Biochemist: The target is the ribosome-associated translation inhibitor RaiA from a Candidatus Woesearchaeota archaeon.

Target: MKLTQPIIQYYGLEDLSAIDQATVKKISADYHKKIQRSLGKQTSLKVHIKTHDTEGKKRKYSVVLTAVAADRTFTSHLADWDINRALHKTFKYLDREILKKKRPEDVGIGGKSQRGWPKKKK

Starting antibody Fv: VH: EVQLQQSGAELVKPGSSVKISCKTSGDTSTNERINWVKQSHGKSLEWIGNIRSYRGTTRYNQKFKGKATLTVDKSSSTAYIQLNSLTSEDSAVYYCARAYYSLDDLFSDPFKYWGQGTTLTVSS VL: DIVMTQSPASLSASVGDTVTITCRASEFVVFDMTWYQQKQGGSPQLLVYAVSKRADAVPSRFSGSGSGTQFSLKINRLQPEDFGTYYCQHDFGNQVAFGGGTKLEIK

Backbone model:
Amino acid sequence: MKLTQPIIQYYGLEDLSAIDQATVKKISADYHKKIQRSLGKQTSLKVHIKTHDTEGKKRKYSVVLTAVAADRTFTSHLADWDINRALHKTFKYLDREILKKKRPEDVGIGGKSQRGWPKKKK
Amino acid sequence: EVQLQQSGAELVKPGSSVKISCKTSGDTSTNERINWVKQSHGKSLEWIGNIRSYRGTTRYNQKFKGKATLTVDKSSSTAYIQLNSLTSEDSAVYYCARAYYSLDDLFSDPFKYWGQGTTLTVSS
Amino acid sequence: DIVMTQSPASLSASVGDTVTITCRASEFVVFDMTWYQQKQGGSPQLLVYAVSKRADAVPSRFSGSGSGTQFSLKINRLQPEDFGTYYCQHDFGNQVAFGGGTKLEIK
């Protein structure tokens, strides 16, 4: 059986420094493991980054994440003046979207309930 | 007000090369990237690629790799597209376009500014 | 690659009609969908961006909507100046894709 696509696909990294590209890939790989564990299924991830430049000064970064597991799709998006902050915030928002729509079959290996998740306190 | 002024129409023979210019004037509140778009007669818009006006880095639609070469002259605020090995399939209107840079919209770079277009005719 | 499938390719309508033009993306877009209007002999002009935001001076009879992979441009109460060709567009950072266009003709 052939592998046709990487499980994590990146778009728009070529505008980033080599250091930032490596950091984006590391952060994305770490969060992808967490997301895949939370859903209990093989999950593909697309990481789209746009760098918004103008002559002179500040760069803006927008991040769009798409995670697909079976027939379910989850998306999140945020922007920031710092690429690492943008990426982390966007992944945290993606996690919250997944949690909102969590099904019983999404519980991790062994069928354990949400023991590892923080509980709200009054 | 930002304006993009393109060089004039070109009539050229097959197998030759042509270079089309796009000069930006006015307000500098634009996205750094200068985009090039092809429109064959009666056909849709095709994105060719873009080039960063300051840094000079390029992106190409794979369809146009080898056909088009994008360059920029920072001192004159002029971008160029060179088209090589011309055939009748290259006859089209060629546009340059730039996005609006907005501090209020962090997610989109719509092409607000368009050149007037340069008609290229490749005659046999 | 991102492919934008725009429909219909052409559309005949009368002044005063309401029309809807659709654009389907081959990949999830979310909210960076742009629409352009091109009148005969002119350059494309920005109409709607970020799915639903109208460009400056664009009349409120133009409205964009959609999410995911399905997007629409609706034109209410068509005016004579609205006839021309409409294009959708997405810029995903590494590639810019245009739809095939919709030629809106007077009936």

Structural biologist: Every structure and binding effect here is computed, and none is an experimental measurement.

Biochemist: Numbering each chain sequentially, with H: for heavy, L: for light and no prefix for the target, is H:Leu103Ile predicted to bind more tightly?

Structural biologist: No, about as tightly. Both side chains rest against Trp81 from CDR-H3, so either hydrophobic shape seems to serve. The starting design remains the incumbent.

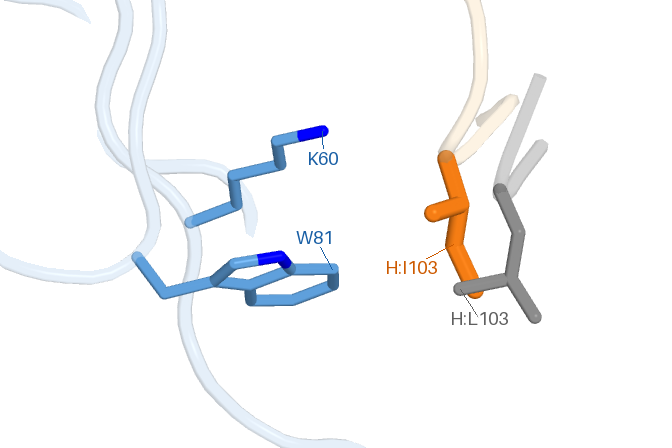
H:Leu103Ile near Lys60 and Trp81, with the old side chain gray, the new one orange and target residues blue. Throughout, dashed lines are the polar contacts of just the one model drawn; some don't hold up in repeat predictions, and the text doesn't count them.

Biochemist: Does H:Phe107Leu sacrifice binding strength?

Structural biologist: No, predicted strength is preserved. The CDR-H3 phenylalanine covers the strand residues Ser62, His77, Leu78 and Ala79. Leucine reaches only the first two, which apparently suffices, but without a gain phenylalanine stays.

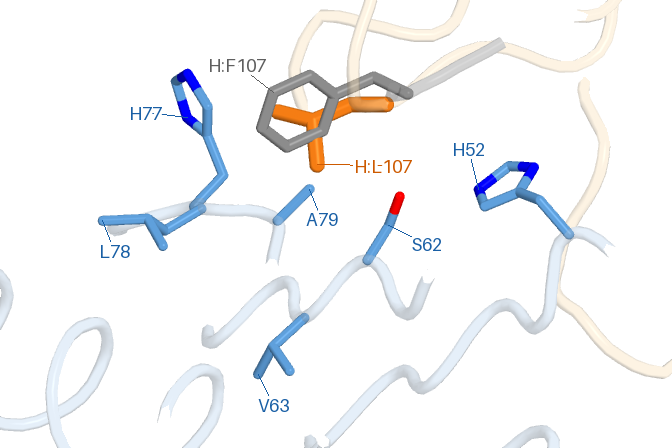
H:Phe107Leu beside Ser62, His77, Leu78 and Ala79.

Biochemist: What is the net effect of H:Tyr101Trp?

Structural biologist: A predicted gain, making this mutant the incumbent. Tryptophan keeps the CDR-H3 tyrosine's packing on His52 and Thr54, but loses Lys60 and a hydrogen bond to the Lys58 backbone. Meanwhile, salt bridges form from H:Arg55 to Asp53 and from H:Asp109 to Lys50, so the larger ring may help by resettling its neighbors.

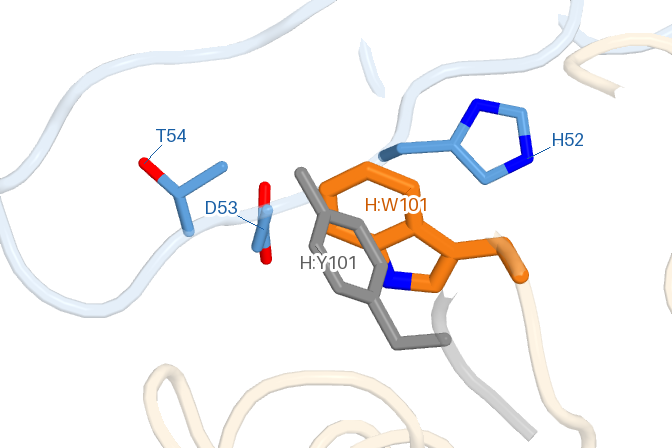
H:Tyr101Trp near His52, Asp53 and Thr54, with the old binder laid onto the new pose.

Biochemist: Is H:Asp109Tyr likely to gain or lose affinity?

Structural biologist: It is expected to lose affinity, so aspartate stays. Tyrosine retains a hydrogen bond to His52 and lies against both His52 and Lys50, but cannot form the salt bridge to Lys50. That charge pairing probably matters more than added packing.

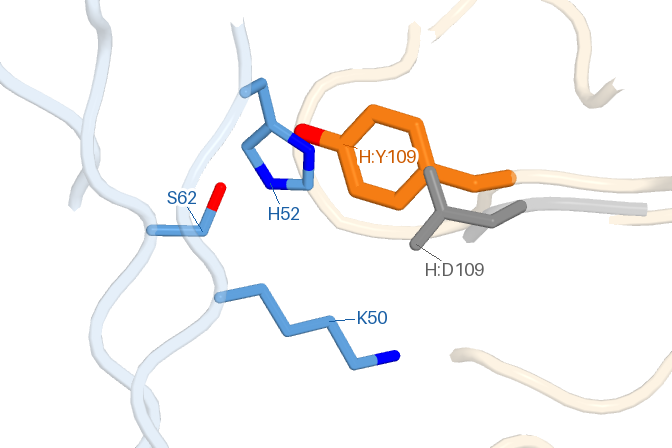
H:Asp109Tyr beside Lys50, His52 and Ser62.

Biochemist: How does H:Leu106Pro alter the interaction?

Structural biologist: The modelled interaction is enhanced, and this becomes the incumbent. Proline preserves leucine's contacts with Lys60 and Ala79 and its backbone hydrogen bond to Ser62, adding another to His52. Its ring restricts the backbone, which may hold CDR-H3 in a shape suited to these strands.

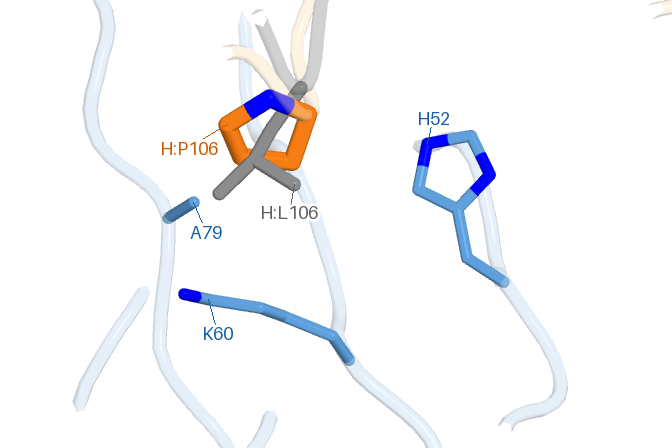
H:Leu106Pro among His52, Lys60 and Ala79.

Biochemist: Would you keep L:Asn94Asp or drop it?

Structural biologist: Either way, predicted binding hardly shifts, so asparagine stays. It touches Tyr11 from CDR-L3, whereas aspartate leaves Tyr11 and sits near the similarly charged Glu14. New packing by H:Tyr54 and H:Arg59 may compensate.

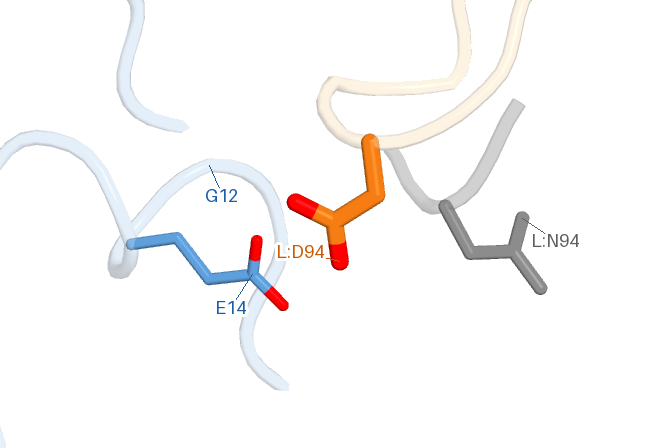
L:Asn94Asp near Gly12 and Glu14, with the old binder laid onto the new pose.

Biochemist: Does H:Phe107Arg bind more tightly than the incumbent?

Structural biologist: No, far less tightly in the prediction, so we discard it. Arginine holds on to His77 and reaches Val64, but abandons Ser62, Leu78 and Ala79, and the binder shifts position. Since leucine was tolerated, the likely problem is putting a charge where a nonpolar group fits.

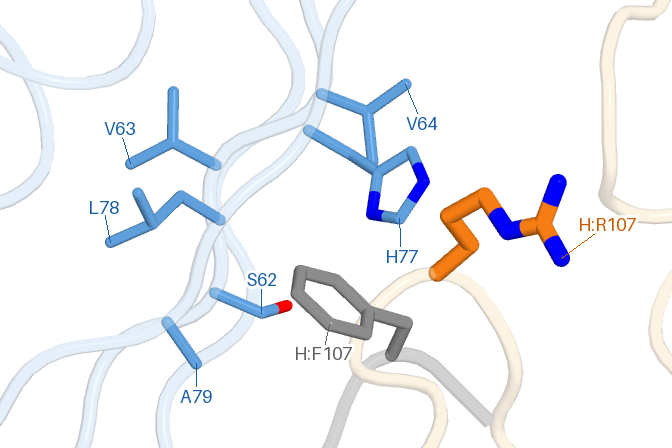
H:Phe107Arg with Ser62, Val64, His77, Leu78 and Ala79.

Biochemist: Does L:Phe28Ser cost binding strength?

Structural biologist: No, computed strength holds, and the incumbent stands. The CDR-L1 ring lies on Thr73 and Thr75, while serine makes no lasting contact. That packing looks dispensable, although new heavy-chain contacts could mask its loss.

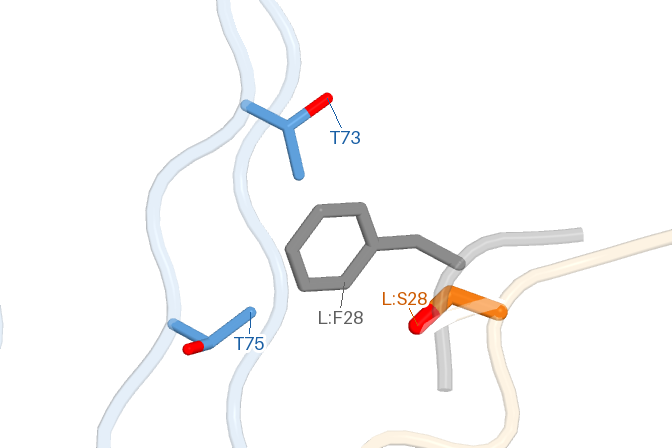
L:Phe28Ser beside Thr73 and Thr75.

Biochemist: What is the net effect of H:Leu103Asp with L:Gly93Phe?

Structural biologist: A large predicted loss, so neither is kept. Aspartate trades leucine's Trp81 packing and backbone hydrogen bond to Lys60 for a salt bridge with that lysine. In CDR-L3, glycine grazes Tyr11 and His48, while phenylalanine only brushes Lys50. Lost hydrophobic contact or added bulk could be responsible; this mutant cannot separate them.

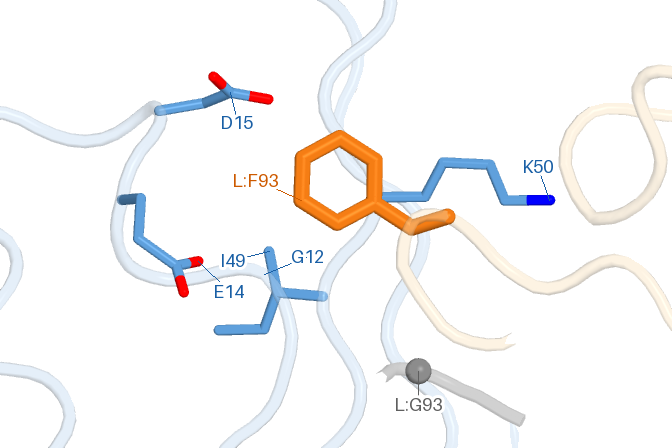
L:Gly93Phe near Glu14, Asp15, Ile49 and Lys50, with the old binder laid onto the new pose.

Biochemist: Is L:Phe31Tyr with L:Gly93Arg likely to gain or lose affinity?

Structural biologist: It is predicted to lose a great deal, and both swaps are dropped. Tyrosine meets His77 from CDR-L1, as phenylalanine does. Arginine, unlike glycine, presses on Tyr11 and brings positive charge near Lys46, while the salt bridge from L:Asp32 to Lys50 disappears. Repulsion is plausible, but the tyrosine could also contribute.

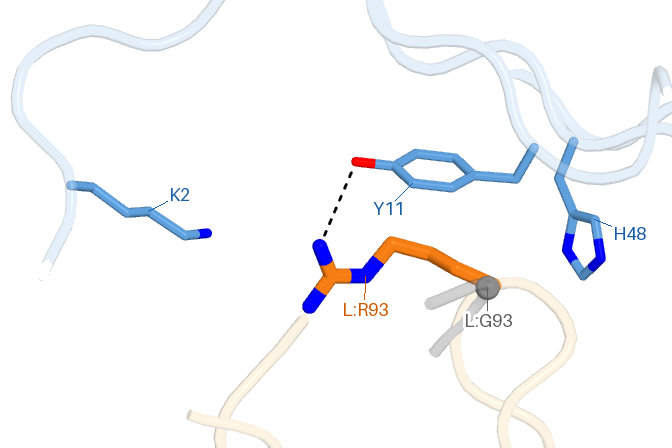
L:Gly93Arg near Lys2, Tyr11 and His48.

Biochemist: How does L:Phe31Gln alter the interaction?

Structural biologist: The modelled interaction is greatly diminished, so phenylalanine stays. Glutamine still touches His77, and the contacts alone hardly explain so large a drop. A nonpolar ring may suit that histidine better or support the surrounding loops.

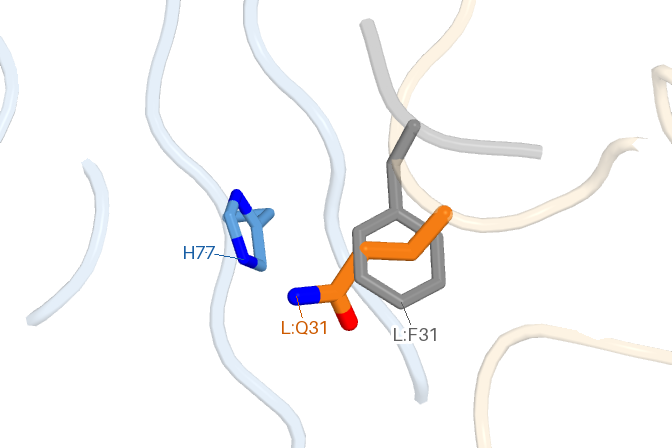
L:Phe31Gln beside His77.

Biochemist: Would you keep H:Ser29Leu with H:Phe107Ile?

Structural biologist: Drop it; predicted binding suffers badly. The CDR-H1 serine only skims Asp53, and leucine finds no stable partner. Isoleucine retains only His77 from phenylalanine's four packing partners. Its branching near the backbone may fit poorly, though neither swap is tested alone.

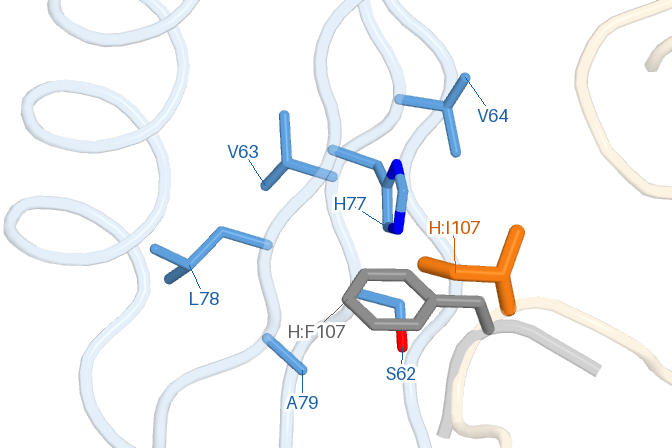
H:Phe107Ile facing Ser62, His77, Leu78 and Ala79.

Biochemist: Does H:Arg33Phe with H:Phe107Trp bind more tightly?

Structural biologist: No, it is expected to bind far less tightly, and the incumbent stays. Removing the CDR-H1 arginine costs a salt bridge to Asp15 and a hydrogen bond to the Thr51 backbone, leaving a ring that scarcely reaches Thr51 and His52. Tryptophan keeps Ser62 but exchanges His77, Leu78 and Ala79 for Val63 and Val64. Either change could do the damage.

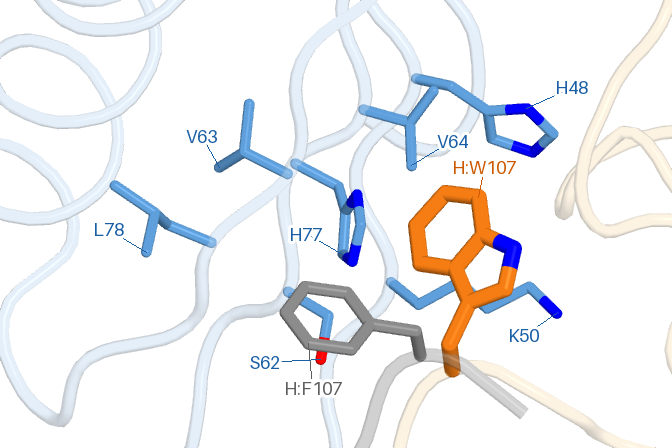
H:Phe107Trp among Ser62, Val63, Val64, His77 and Leu78.

Biochemist: Does H:Tyr54Arg with L:Gln95Ser sacrifice binding strength?

Structural biologist: No, predicted strength improves, and the pair joins the incumbent. Tyrosine and arginine both make only glancing contact with Asp53 from CDR-H2, and neither light-chain residue engages the target steadily. Elsewhere, H:Arg55 gains a hydrogen bond to the Asp15 backbone and H:Arg59 meets Glu14, while some CDR-H3 contacts lapse. Extra positive charge may suit this acidic region, but the contacts give no clear explanation, and neither swap can take the credit.

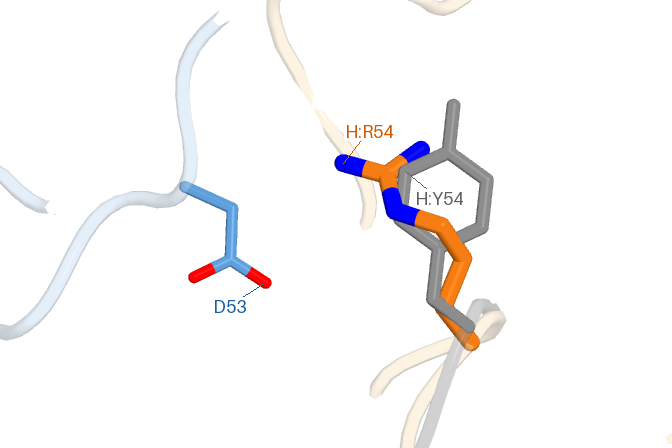
H:Tyr54Arg near Asp53.

Biochemist: What is the net effect of L:Gly93Leu?

Structural biologist: A predicted loss, so glycine stays. Leucine packs against Tyr11, Lys46 and His48, far more extensively than glycine, yet the salt bridge from L:Glu27 to Lys46 breaks. All three mutants that enlarge this position fare worse, suggesting a need for glycine's small size or flexibility, though only this one isolates the swap.

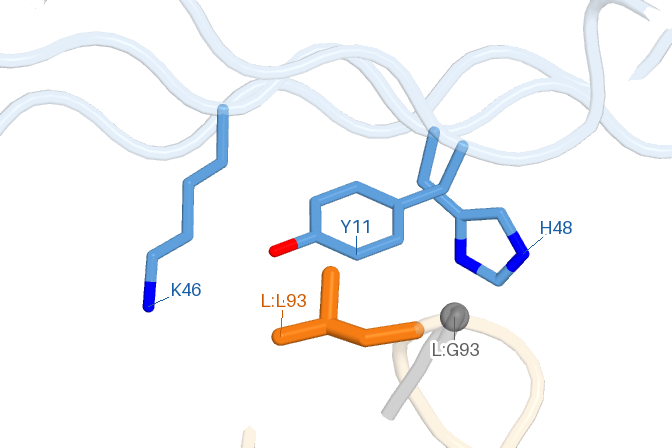
L:Gly93Leu against Tyr11, Lys46 and His48.

Biochemist: Which design is best overall?

Structural biologist: The one carrying H:Tyr54Arg, H:Tyr101Trp, H:Leu106Pro and L:Gln95Ser. It is predicted to bind far better than the start, with a confidently modelled interface.

Final design: VH: EVQLQQSGAELVKPGSSVKISCKTSGDTSTNERINWVKQSHGKSLEWIGNIRSRRGTTRYNQKFKGKATLTVDKSSSTAYIQLNSLTSEDSAVYYCARAYWSLDDPFSDPFKYWGQGTTLTVSS VL: DIVMTQSPASLSASVGDTVTITCRASEFVVFDMTWYQQKQGGSPQLLVYAVSKRADAVPSRFSGSGSGTQFSLKINRLQPEDFGTYYCQHDFGNSVAFGGGTKLEIK

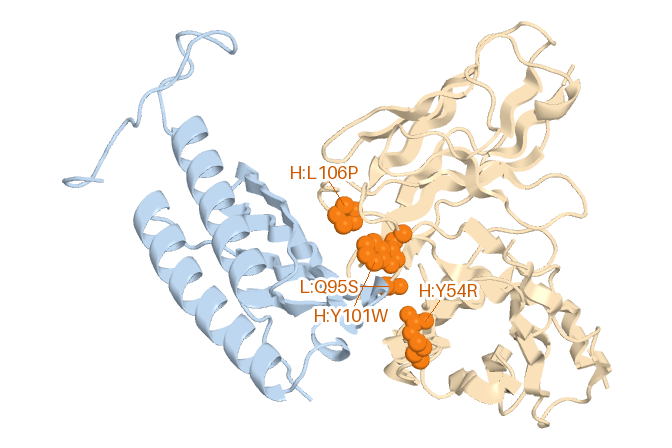
The final complex, with the target pale blue, the binder pale orange and side chains differing from the start as orange spheres.

Biochemist: What does this target want from a binder?

Structural biologist: The predictions favor a largely nonpolar CDR-H3 against its strands: tryptophan at H:101 on His52, Thr54 and Lys60, leucine or isoleucine at H:103 on Trp81, proline at H:106 by Ser62 and Ala79, and phenylalanine or leucine at H:107 on Ser62 and His77.

Around that, they favor complementary charges. H:Arg33, H:Arg52 and H:Arg55 serve the acidic Asp15 and Asp53, while H:Asp109, L:Asp32 and L:Asp91 meet Lys50, and L:Glu27 meets Lys46. They also favor keeping L:Phe31 and L:Gly93, whereas L:28 and L:94 look more forgiving.

They disfavor arginine at H:107, glutamine at L:31, bulk at L:93, and trading the H:109 salt bridge for extra packing.